Scientist: The target is the BZ3500_MvSof-1268-A1-R1_Chr1-3g01718 protein from Microbotryum: MLMGSLDCLSHGLKLPATAQLVYCSGQIHSENGPGGTVVVQGSTADKTKMIIGNLEKVLKAGGSSLTQLVKVNIYITSFDFFGEMNEIYNELIPNPKPPRTCVCVKDLPFGAQIEIECTGWTED

The starting antibody Fv, numbered sequentially along each chain, is: VH: EVQLQQSGPELVKPGASVKISCKASGYNVTQYSMNWMKQSPEKSLEWIGEIDFGSGKTTDNQKFKAKATLTVDKSSSTAYMQLKSLTSEDSAVYYCARYSFRYWGQGTSVTVSS VL: DIVLTQSPASLAVSLGQRATISCRASESVSLSKVSFLQWYQQKPGQPPKVLIYAASKLESGVPARFSGSGSGTDFSLNIHPVEEDDIAMYFCQQTYKSPYTFGGGTKLEIK

Modelled complex:
């Protein structure tokens, strides 16, 4: 059950006691390769798509999905990235939007500009 | 209201450079990228690249990397595209547009002639 | 680069009839069941005007006689009923992956 909303978020979410939670590690705009983790260059939009795509993969591995989000936390190194990041977020995250927090931080791993973590739910 | 106002038409000689401006108003320019497109007569639109107004970072179409340089001036809310080593194939209408491409400038005609 | 192939290049339709314009991508432009595919109308001397975004979502202020459909690699713009004001060029665009690319365009005329 969702509790109030804005364009990019709901104010709250309540789950039944039988729901299982899927905790996802934060994702940055990176790829894993033979030489390790590499931050992908490109537009804020490209980076946001990669991050949300990676979150979806983790959610699906846990039996959850982007439609079953409990909470999303966004970490950016500058609010200069917020508008374009938010437009992609609003396109990719299904309605109704989950509760969300976005904060500006000093640094992220590997010099990344954006990191997003989430918690999903499932009844499986 | 979001508005993108481009500089006026340019008539230039081959080999010269031109700098096109796109002044943005009606929104917080530092939170969106500015995109540039080329439209030649009887040709489809081509994306030249984008510049993040806030950070100044660019993502370029490799086809235009040697031709176009994108910059911004945050204090005047203005994006610039410089085209260098102009040839007749650079004659086109050039557009700026804010990401998600809902808002476009009116276009700047560039004509390269001897 | 993702190539968008539009067809037909030119289309003549009687007033009140249906116009259908196709856009085919060389690779998928969809992520998480969202298609990053727009349709634009462009009249002479004007910049392109967005009609449809996300393949099927109607831009605010655009008449409901415009509709978009498709996913993955195959997309269509439908105009029904066609009105005289619809004489224009129409372009598809993908914003799934840079470089962002456009279709070659379709000229719509009234028969």
């Amino acid at each position: 059950m969702l509790m109030g909303s804005l364009d990019c978020l709901s104010h709250g979410l309540k789950l039944p006691a039988t729901a299982q939670l899927v905790y996802c590690s934060g994702q940055i705009h990176s790829e894993n390769g033979p030489g390790g983790t590499v931050v992908v260059q490109g537009s804020t939009a490209d980076k946001t798509k990669m991050i949300i795509g990676n979150l979806e993969k983790v959610l699906k591995a846990g039996g959850s999905s982007l439609t079953q989000l409990v909470k999303v936390n966004i970490y950016i190194t500058s609010f200069d990235f917020f508008g374009e990041m938010n437009e992609i977020y609003n396109e990719l995250i299904p309605n109704p939007k989950p509760p969300r927090t976005c904060v500006c931080v000093k640094d992220l791993p590997f010099g990344a500009q954006i990191e997003i973590e989430c918690t999903g739910w499932t009844e499986d | 209201e979001v508005q993108l106002q481009q500089s006026g038409p340019e008539l230039v000689k081959p080999g010269a450079s031109v700098k096109i401006s796109c002044k943005a108003s009606g929104y917080n320019v530092t939170q969106y990228s500015m995109n540039w497109m080329k439209q030649s007569p009887e040709k489809s639109l081509e994306w030249i690249g984008e510049i993040d107004f806030g950070s100044g970072k660019t993502t370029d179409n490799q086809k235009f990397k040697a031709k176009a340089t994108l910059t911004v001036d945050k204090s005047s809310s203005t994006a610039y595209m410089q085209l260098k080593s102009l040839t007749s194939e650079d004659s086109a209408v050039y557009y700026c547009a804010r990401y998600s491409f809902r808002y476009w400038g009116q276009g700047t005609s560039v004509t390269v002639s001897s | 680069d993702i190539v968008l192939t539009q067809s037909p290049a030119s289309l003549a339709v009687s007033l009140g009839q249906r116009a259908t314009i196709s856009c085919r991508a060389s690779e998928s432009v969809s992520l998480s069941k969202v298609s990053f595919l727009q349709w634009y109308q462009q009249k002479p001397g004007q910049p392109p005007k967005v009609l449809i975004y996300a393949a099927s979502k109607l831009e605010s202020g655009v008449p409901a006689r415009f509709s978009g459909s498709g996913s993955g690699t195959d997309f269509s713009l439908n105009i029904h009923p066609v009105e005289e004001d619809d004489i224009a060029m129409y372009f598809c665009q993908q914003t799934y992956k840079s470089p962002y690319t456009f279709g070659g365009g379709t000229k719509l005329e009234i028969k």

Every structure and binding outcome here is computed, not measured.

In the first round, what do heavy Ser33Asn and light Ser32His do?

Colleague: They are expected to reduce affinity sharply. The serines, in CDR-H1 and CDR-L1, hydrogen-bond to target Glu84 and Glu56 respectively. Larger side chains may not fit, but the new complex is too uncertain to tell.

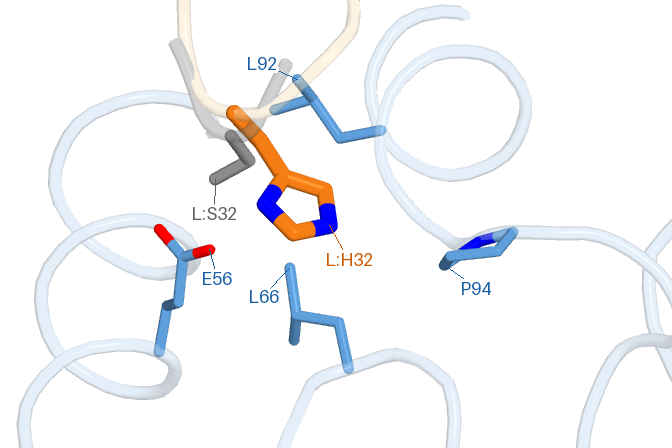
Light Ser32His near target Glu56 and Leu92, with the old side chain gray, the new one orange and target residues blue. Throughout, dashed lines are the polar contacts of just the one model drawn; a bond that most other predictions lack is treated as absent in the text.

Scientist: What about heavy Tyr99Arg and Ser100Arg, in CDR-H3?

Colleague: The pair scores level with the starting design. Heavy Tyr99 lies against target Ala45, Glu84 and Ile88, whereas arginine only grazes Glu87. Heavy Arg100 trades serine's hydrogen bond to target Glu87 for a salt bridge with Glu91, perhaps offsetting the lost packing.

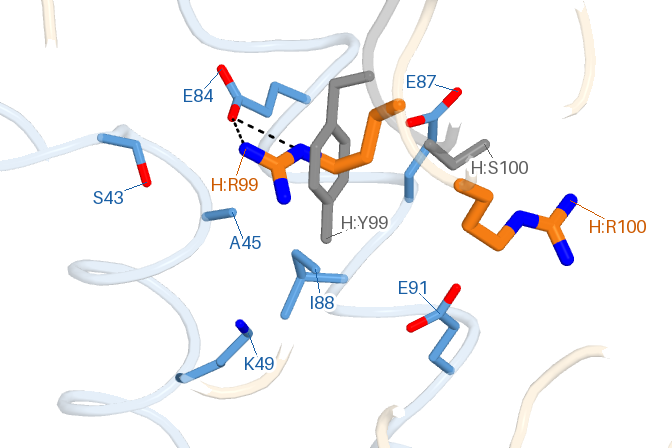
Heavy Tyr99Arg and Ser100Arg with target Ala45, Glu84, Glu87, Ile88 and Glu91.

Scientist: And heavy Tyr99Arg with light Lys57Arg?

Colleague: That is strongly disfavored by the calculation. Light Lys57, in CDR-L2, starts out just brushing target Glu91, and no reliable pose emerges afterward. Possibly nothing compensates for the missing tyrosine this time.

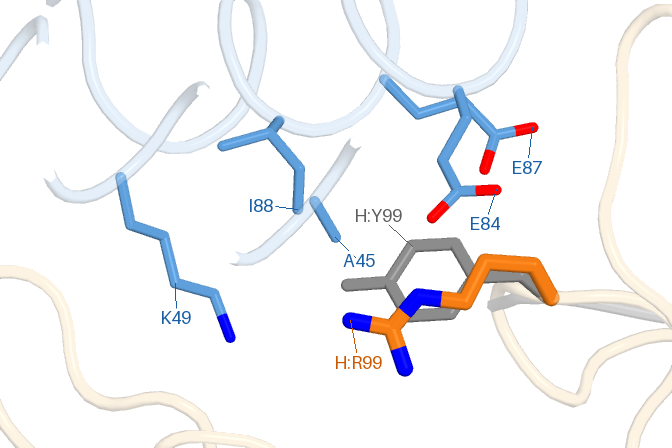
Heavy Tyr99Arg with target Ala45, Glu84 and Ile88.

Scientist: How do heavy Ser33Asp and light Val34Ile fare?

Colleague: They score below the starting design. Light Val34, in CDR-L1, rests against target Glu91 and Leu92, and isoleucine adds bulk there. Aspartate could repel target Glu84, the serine's partner, though the new arrangement is unresolved.

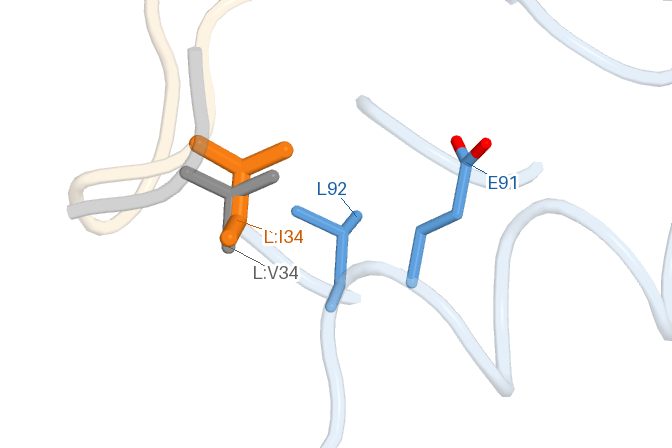
Light Val34Ile beside target Glu91 and Leu92.

Scientist: What comes of heavy Gln31Asn and Tyr99Met?

Colleague: They are computed to be unfavorable. In CDR-H1, heavy residue 31 keeps its backbone hydrogen bond to target Glu84 but loses the one to Gly83. Methionine touches target Glu84, Glu87 and Ile88 but misses Ala45. Heavy Arg98 also loses its salt bridge to target Glu87, so the cost may be spread out.

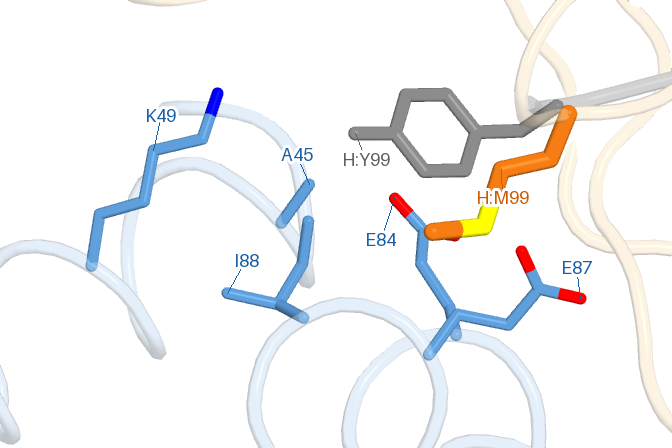
Heavy Tyr99Met with target Ala45, Glu84, Glu87 and Ile88.

Scientist: Suppose we take heavy Tyr99Phe with light Tyr96Gln?

Colleague: Predicted affinity is essentially unchanged. Phenylalanine keeps the tyrosine's packing, suggesting the hydroxyl is dispensable here. Light residue 96, in CDR-L3, bonds to target Lys49 through its backbone, which glutamine does too.

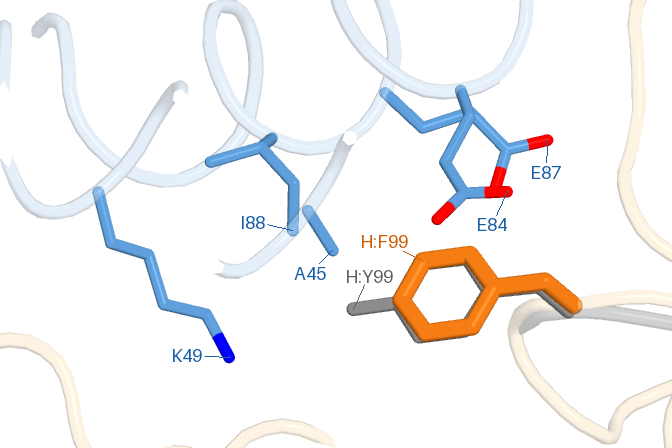
Heavy Tyr99Phe against target Ala45, Glu84 and Ile88.

Scientist: What happens with heavy Glu50Leu and light Tyr100Lys?

Colleague: They score far below the starting design. Heavy Glu50, in CDR-H2, touches target Ser43 and sits near the like-charged Glu84. Light Tyr100, in CDR-L3, hydrogen-bonds to that same serine. Leucine removes the repulsion but has no polar group, and lysine gives up the ring. Without a trustworthy pose, the cause stays open.

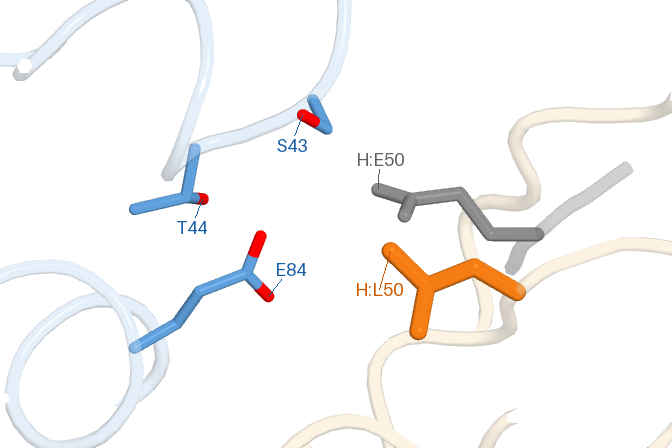
Heavy Glu50Leu near target Ser43, Thr44 and Glu84.

Scientist: And heavy Tyr32Phe with light Lys97Glu?

Colleague: These are expected to enhance affinity, and both enter the working design. Heavy residue 32, in CDR-H1, keeps its contact with target Gly83 and Glu87 and adds Glu84, perhaps settling closer to the helix without its hydroxyl. Light residue 97, in CDR-L3, only skims target Asp46 and Lys49 with either charge. The credit can't be divided.

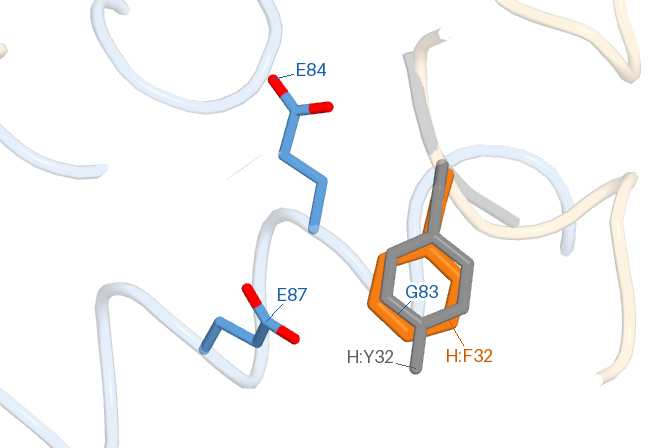
Heavy Tyr32Phe against target Gly83, Glu84 and Glu87.

Scientist: From there, what do heavy Gln31Asp and Ser33Ala do?

Colleague: They are computed to be highly unfavorable. Both original residues hydrogen-bond to target Glu84, heavy Gln31 by its backbone and Ser33 by backbone and side chain. Alanine lacks the hydroxyl, and aspartate brings negative charge to an acidic patch. Either could matter, but the placement is unreliable.

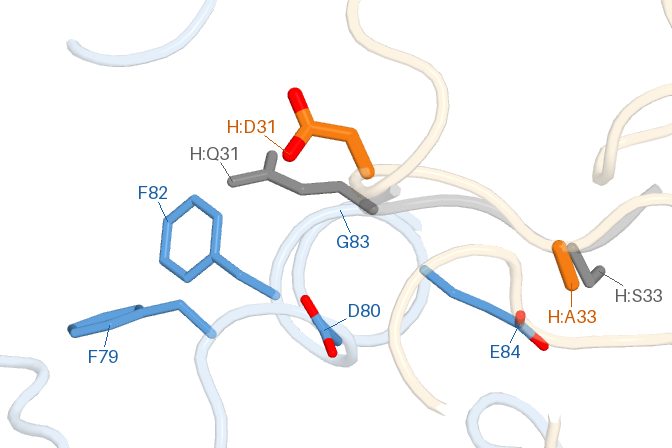
Heavy Gln31Asp and Ser33Ala near target Asp80, Gly83 and Glu84.

Scientist: How about heavy Gln31Tyr and Phe32Tyr?

Colleague: The calculation disfavors them. Heavy Tyr31 reaches target Phe79 and Phe82, but its backbone bond moves from Glu84 to Gly83. Heavy Tyr32 also loses contact with target Glu84. The aromatic contacts apparently don't repay those losses.

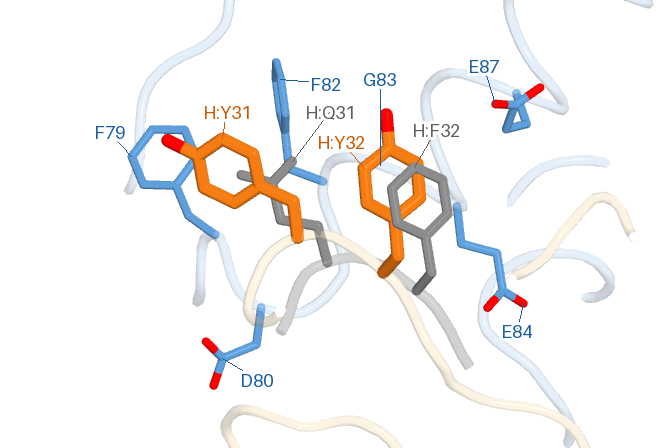
Heavy Gln31Tyr and Phe32Tyr with target Phe79, Phe82, Gly83 and Glu84.

Scientist: And heavy Ser33Asp with heavy Asp52Tyr?

Colleague: They are expected to reduce affinity. In CDR-H2, tyrosine turns a marginal contact into packing against target Asp80 and Phe81, plus hydrogen bonds to Thr44 and Glu84. But heavy Asp33 puts a like charge beside target Glu84 in place of serine's bonds, and heavy Arg98 and Ser100 both let go of target Glu87. Those losses seem to outweigh the gains.

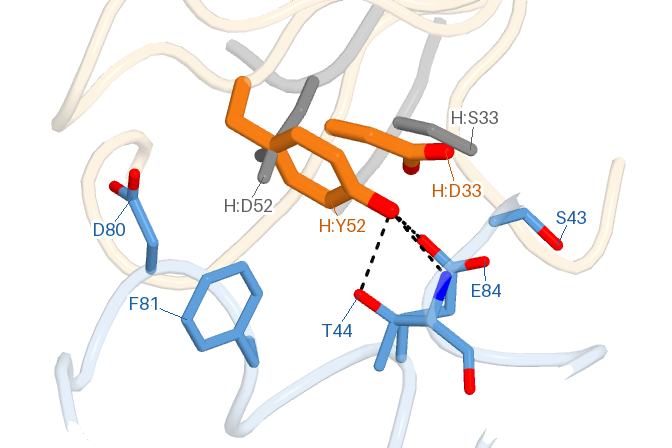
Heavy Asp52Tyr and Ser33Asp with target Thr44, Asp80, Phe81 and Glu84.

Scientist: What follows from heavy Phe32Tyr and Tyr99Asn?

Colleague: They score far below the working design. Heavy Tyr32 retains only target Gly83. Asparagine gains a hydrogen bond to target Glu87 but gives up Ala45 and Ile88, plausibly because it is too small and polar to cover them.

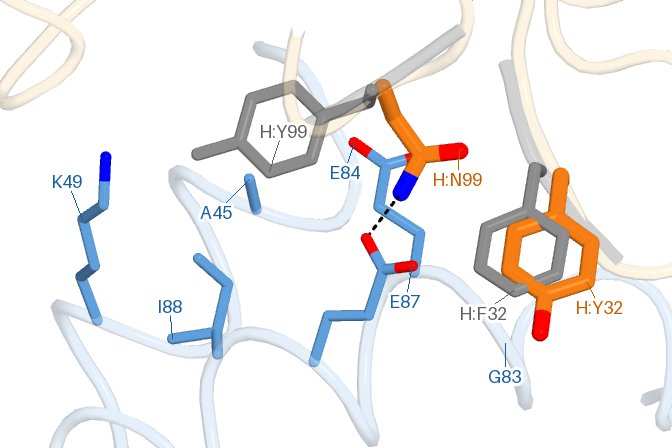
Heavy Tyr99Asn and Phe32Tyr with target Ala45, Gly83, Glu87 and Ile88.

Scientist: What of heavy Glu50Tyr and light Glu97Trp?

Colleague: They are strongly favored by the calculation, and both join the working design. Tyrosine removes the negative charge near target Glu84, lies along the Gly42–Ser43 loop and hydrogen-bonds to its backbone, which leucine's side chain could not do. Tryptophan extends a glancing contact into packing against target Asp46 and Met50. Heavy Tyr99 also gains a hydrogen bond to target Lys49. Both changes may contribute, as neither is tested alone.

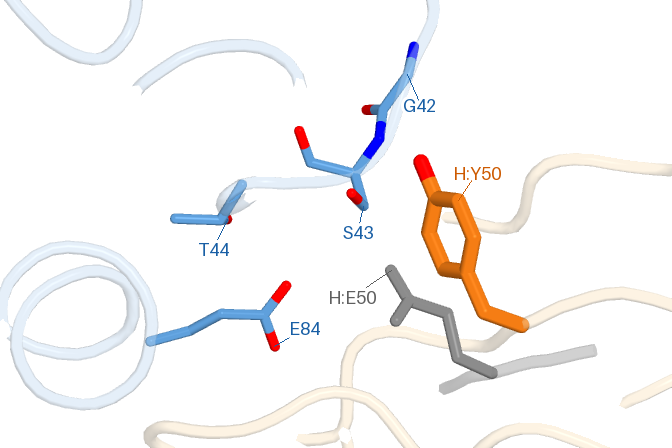
Heavy Glu50Tyr with target Gly42, Ser43 and Glu84.

Scientist: How do heavy Gln31Phe and Gly54Arg compare?

Colleague: A large drop in affinity is expected. Arginine, in CDR-H2, forms a salt bridge with target Asp80, which glycine scarcely reached. Phenylalanine meets target Phe79 and Phe82 but forfeits glutamine's side-chain bonds to the backbone of Phe79 and Gly83. Heavy Phe32 and Ser33 each lose a contact with target Glu84, and heavy Tyr50 its bond to target Gly42, suggesting the bulk disturbs neighboring residues.

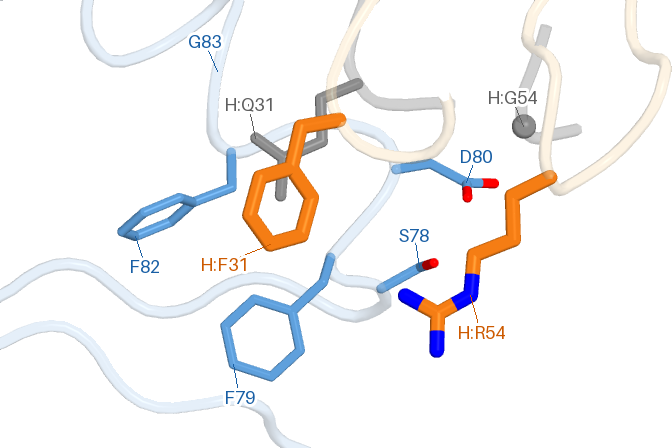
Heavy Gln31Phe and Gly54Arg near target Phe79, Asp80, Phe82 and Gly83.

Scientist: And heavy Phe32Tyr with light Phe36Trp?

Colleague: That is computed to be unfavorable. In CDR-L1, tryptophan touches target Lys49 and Leu92 just as phenylalanine does, so its extra size adds no partner. Heavy Tyr32 loses target Glu87, again covering less of the helix.

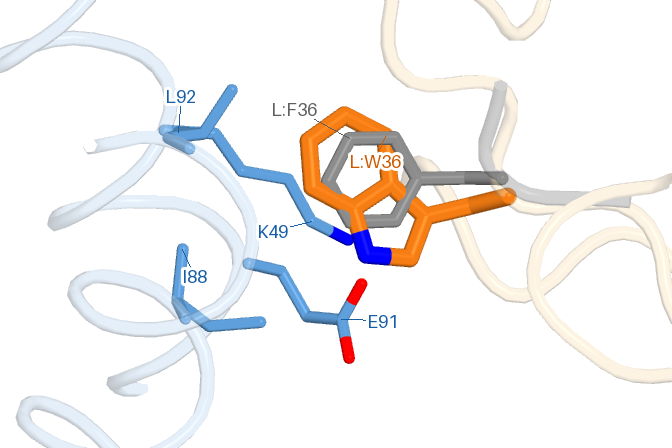
Light Phe36Trp with target Lys49 and Leu92.

Scientist: What about heavy Phe32Leu and Ser55Thr?

Colleague: They score about even with the working design. Leucine makes no consistent target contact, and in CDR-H2 heavy residue 55 swaps a faint touch on target Asp80 for one on Gln113. Heavy Gln31 and Ser33 lose their bonds to target Glu84, while heavy Tyr50 gains bonds to target Glu84 and Thr44, which may compensate.

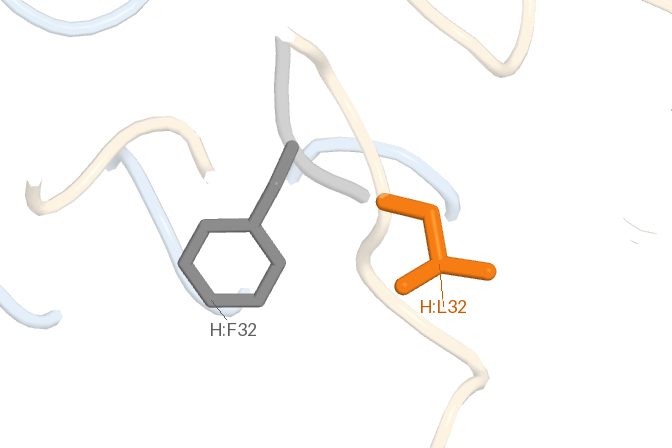
Heavy Phe32Leu, with the old binder laid onto the new pose and no target residue close enough to draw.

Scientist: Which design comes out best overall?

Colleague: The one carrying heavy Tyr32Phe, heavy Glu50Tyr and light Lys97Trp, reached by way of glutamate. It scores far above the start, with a confidently predicted interface: VH: EVQLQQSGPELVKPGASVKISCKASGYNVTQFSMNWMKQSPEKSLEWIGYIDFGSGKTTDNQKFKAKATLTVDKSSSTAYMQLKSLTSEDSAVYYCARYSFRYWGQGTSVTVSS VL: DIVLTQSPASLAVSLGQRATISCRASESVSLSKVSFLQWYQQKPGQPPKVLIYAASKLESGVPARFSGSGSGTDFSLNIHPVEEDDIAMYFCQQTYWSPYTFGGGTKLEIK

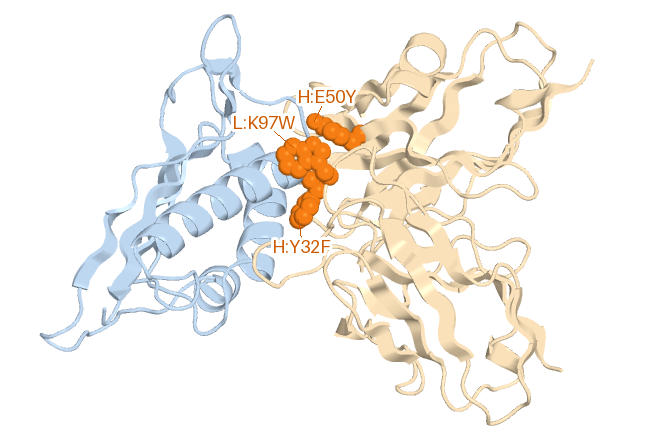
The whole final complex, target pale blue and binder pale orange, with side chains that differ from the start as orange spheres.

Scientist: So what does this target want from a binder?

Colleague: Along the acidic helix bearing target Glu84 and Glu87, the predictions favor hydrogen bonds from heavy Gln31, Ser33 and Ser100, a salt bridge from heavy Arg98, and an aromatic ring at heavy 99. At heavy 32 they lean toward phenylalanine over tyrosine, although leucine is tolerated in one pairing.

Around target Gly42 to Met50, they favor heavy Tyr50, a ring that can also hydrogen-bond, together with the broad surface of light Trp97. Light Thr95, Tyr96, Ser98 and Tyr100 supply further hydrogen bonds there. Nonpolar light Leu31, Val34 and Phe36 cover target Leu92, while light Ser32 and Lys57 pair with target Glu56 and Glu91.

The predictions argue against acidic side chains near target Glu84, replacing heavy Ser33, bulky rings at heavy 31, and new contacts that cost existing ones. Since every round pairs two changes, these preferences for single positions remain inferences.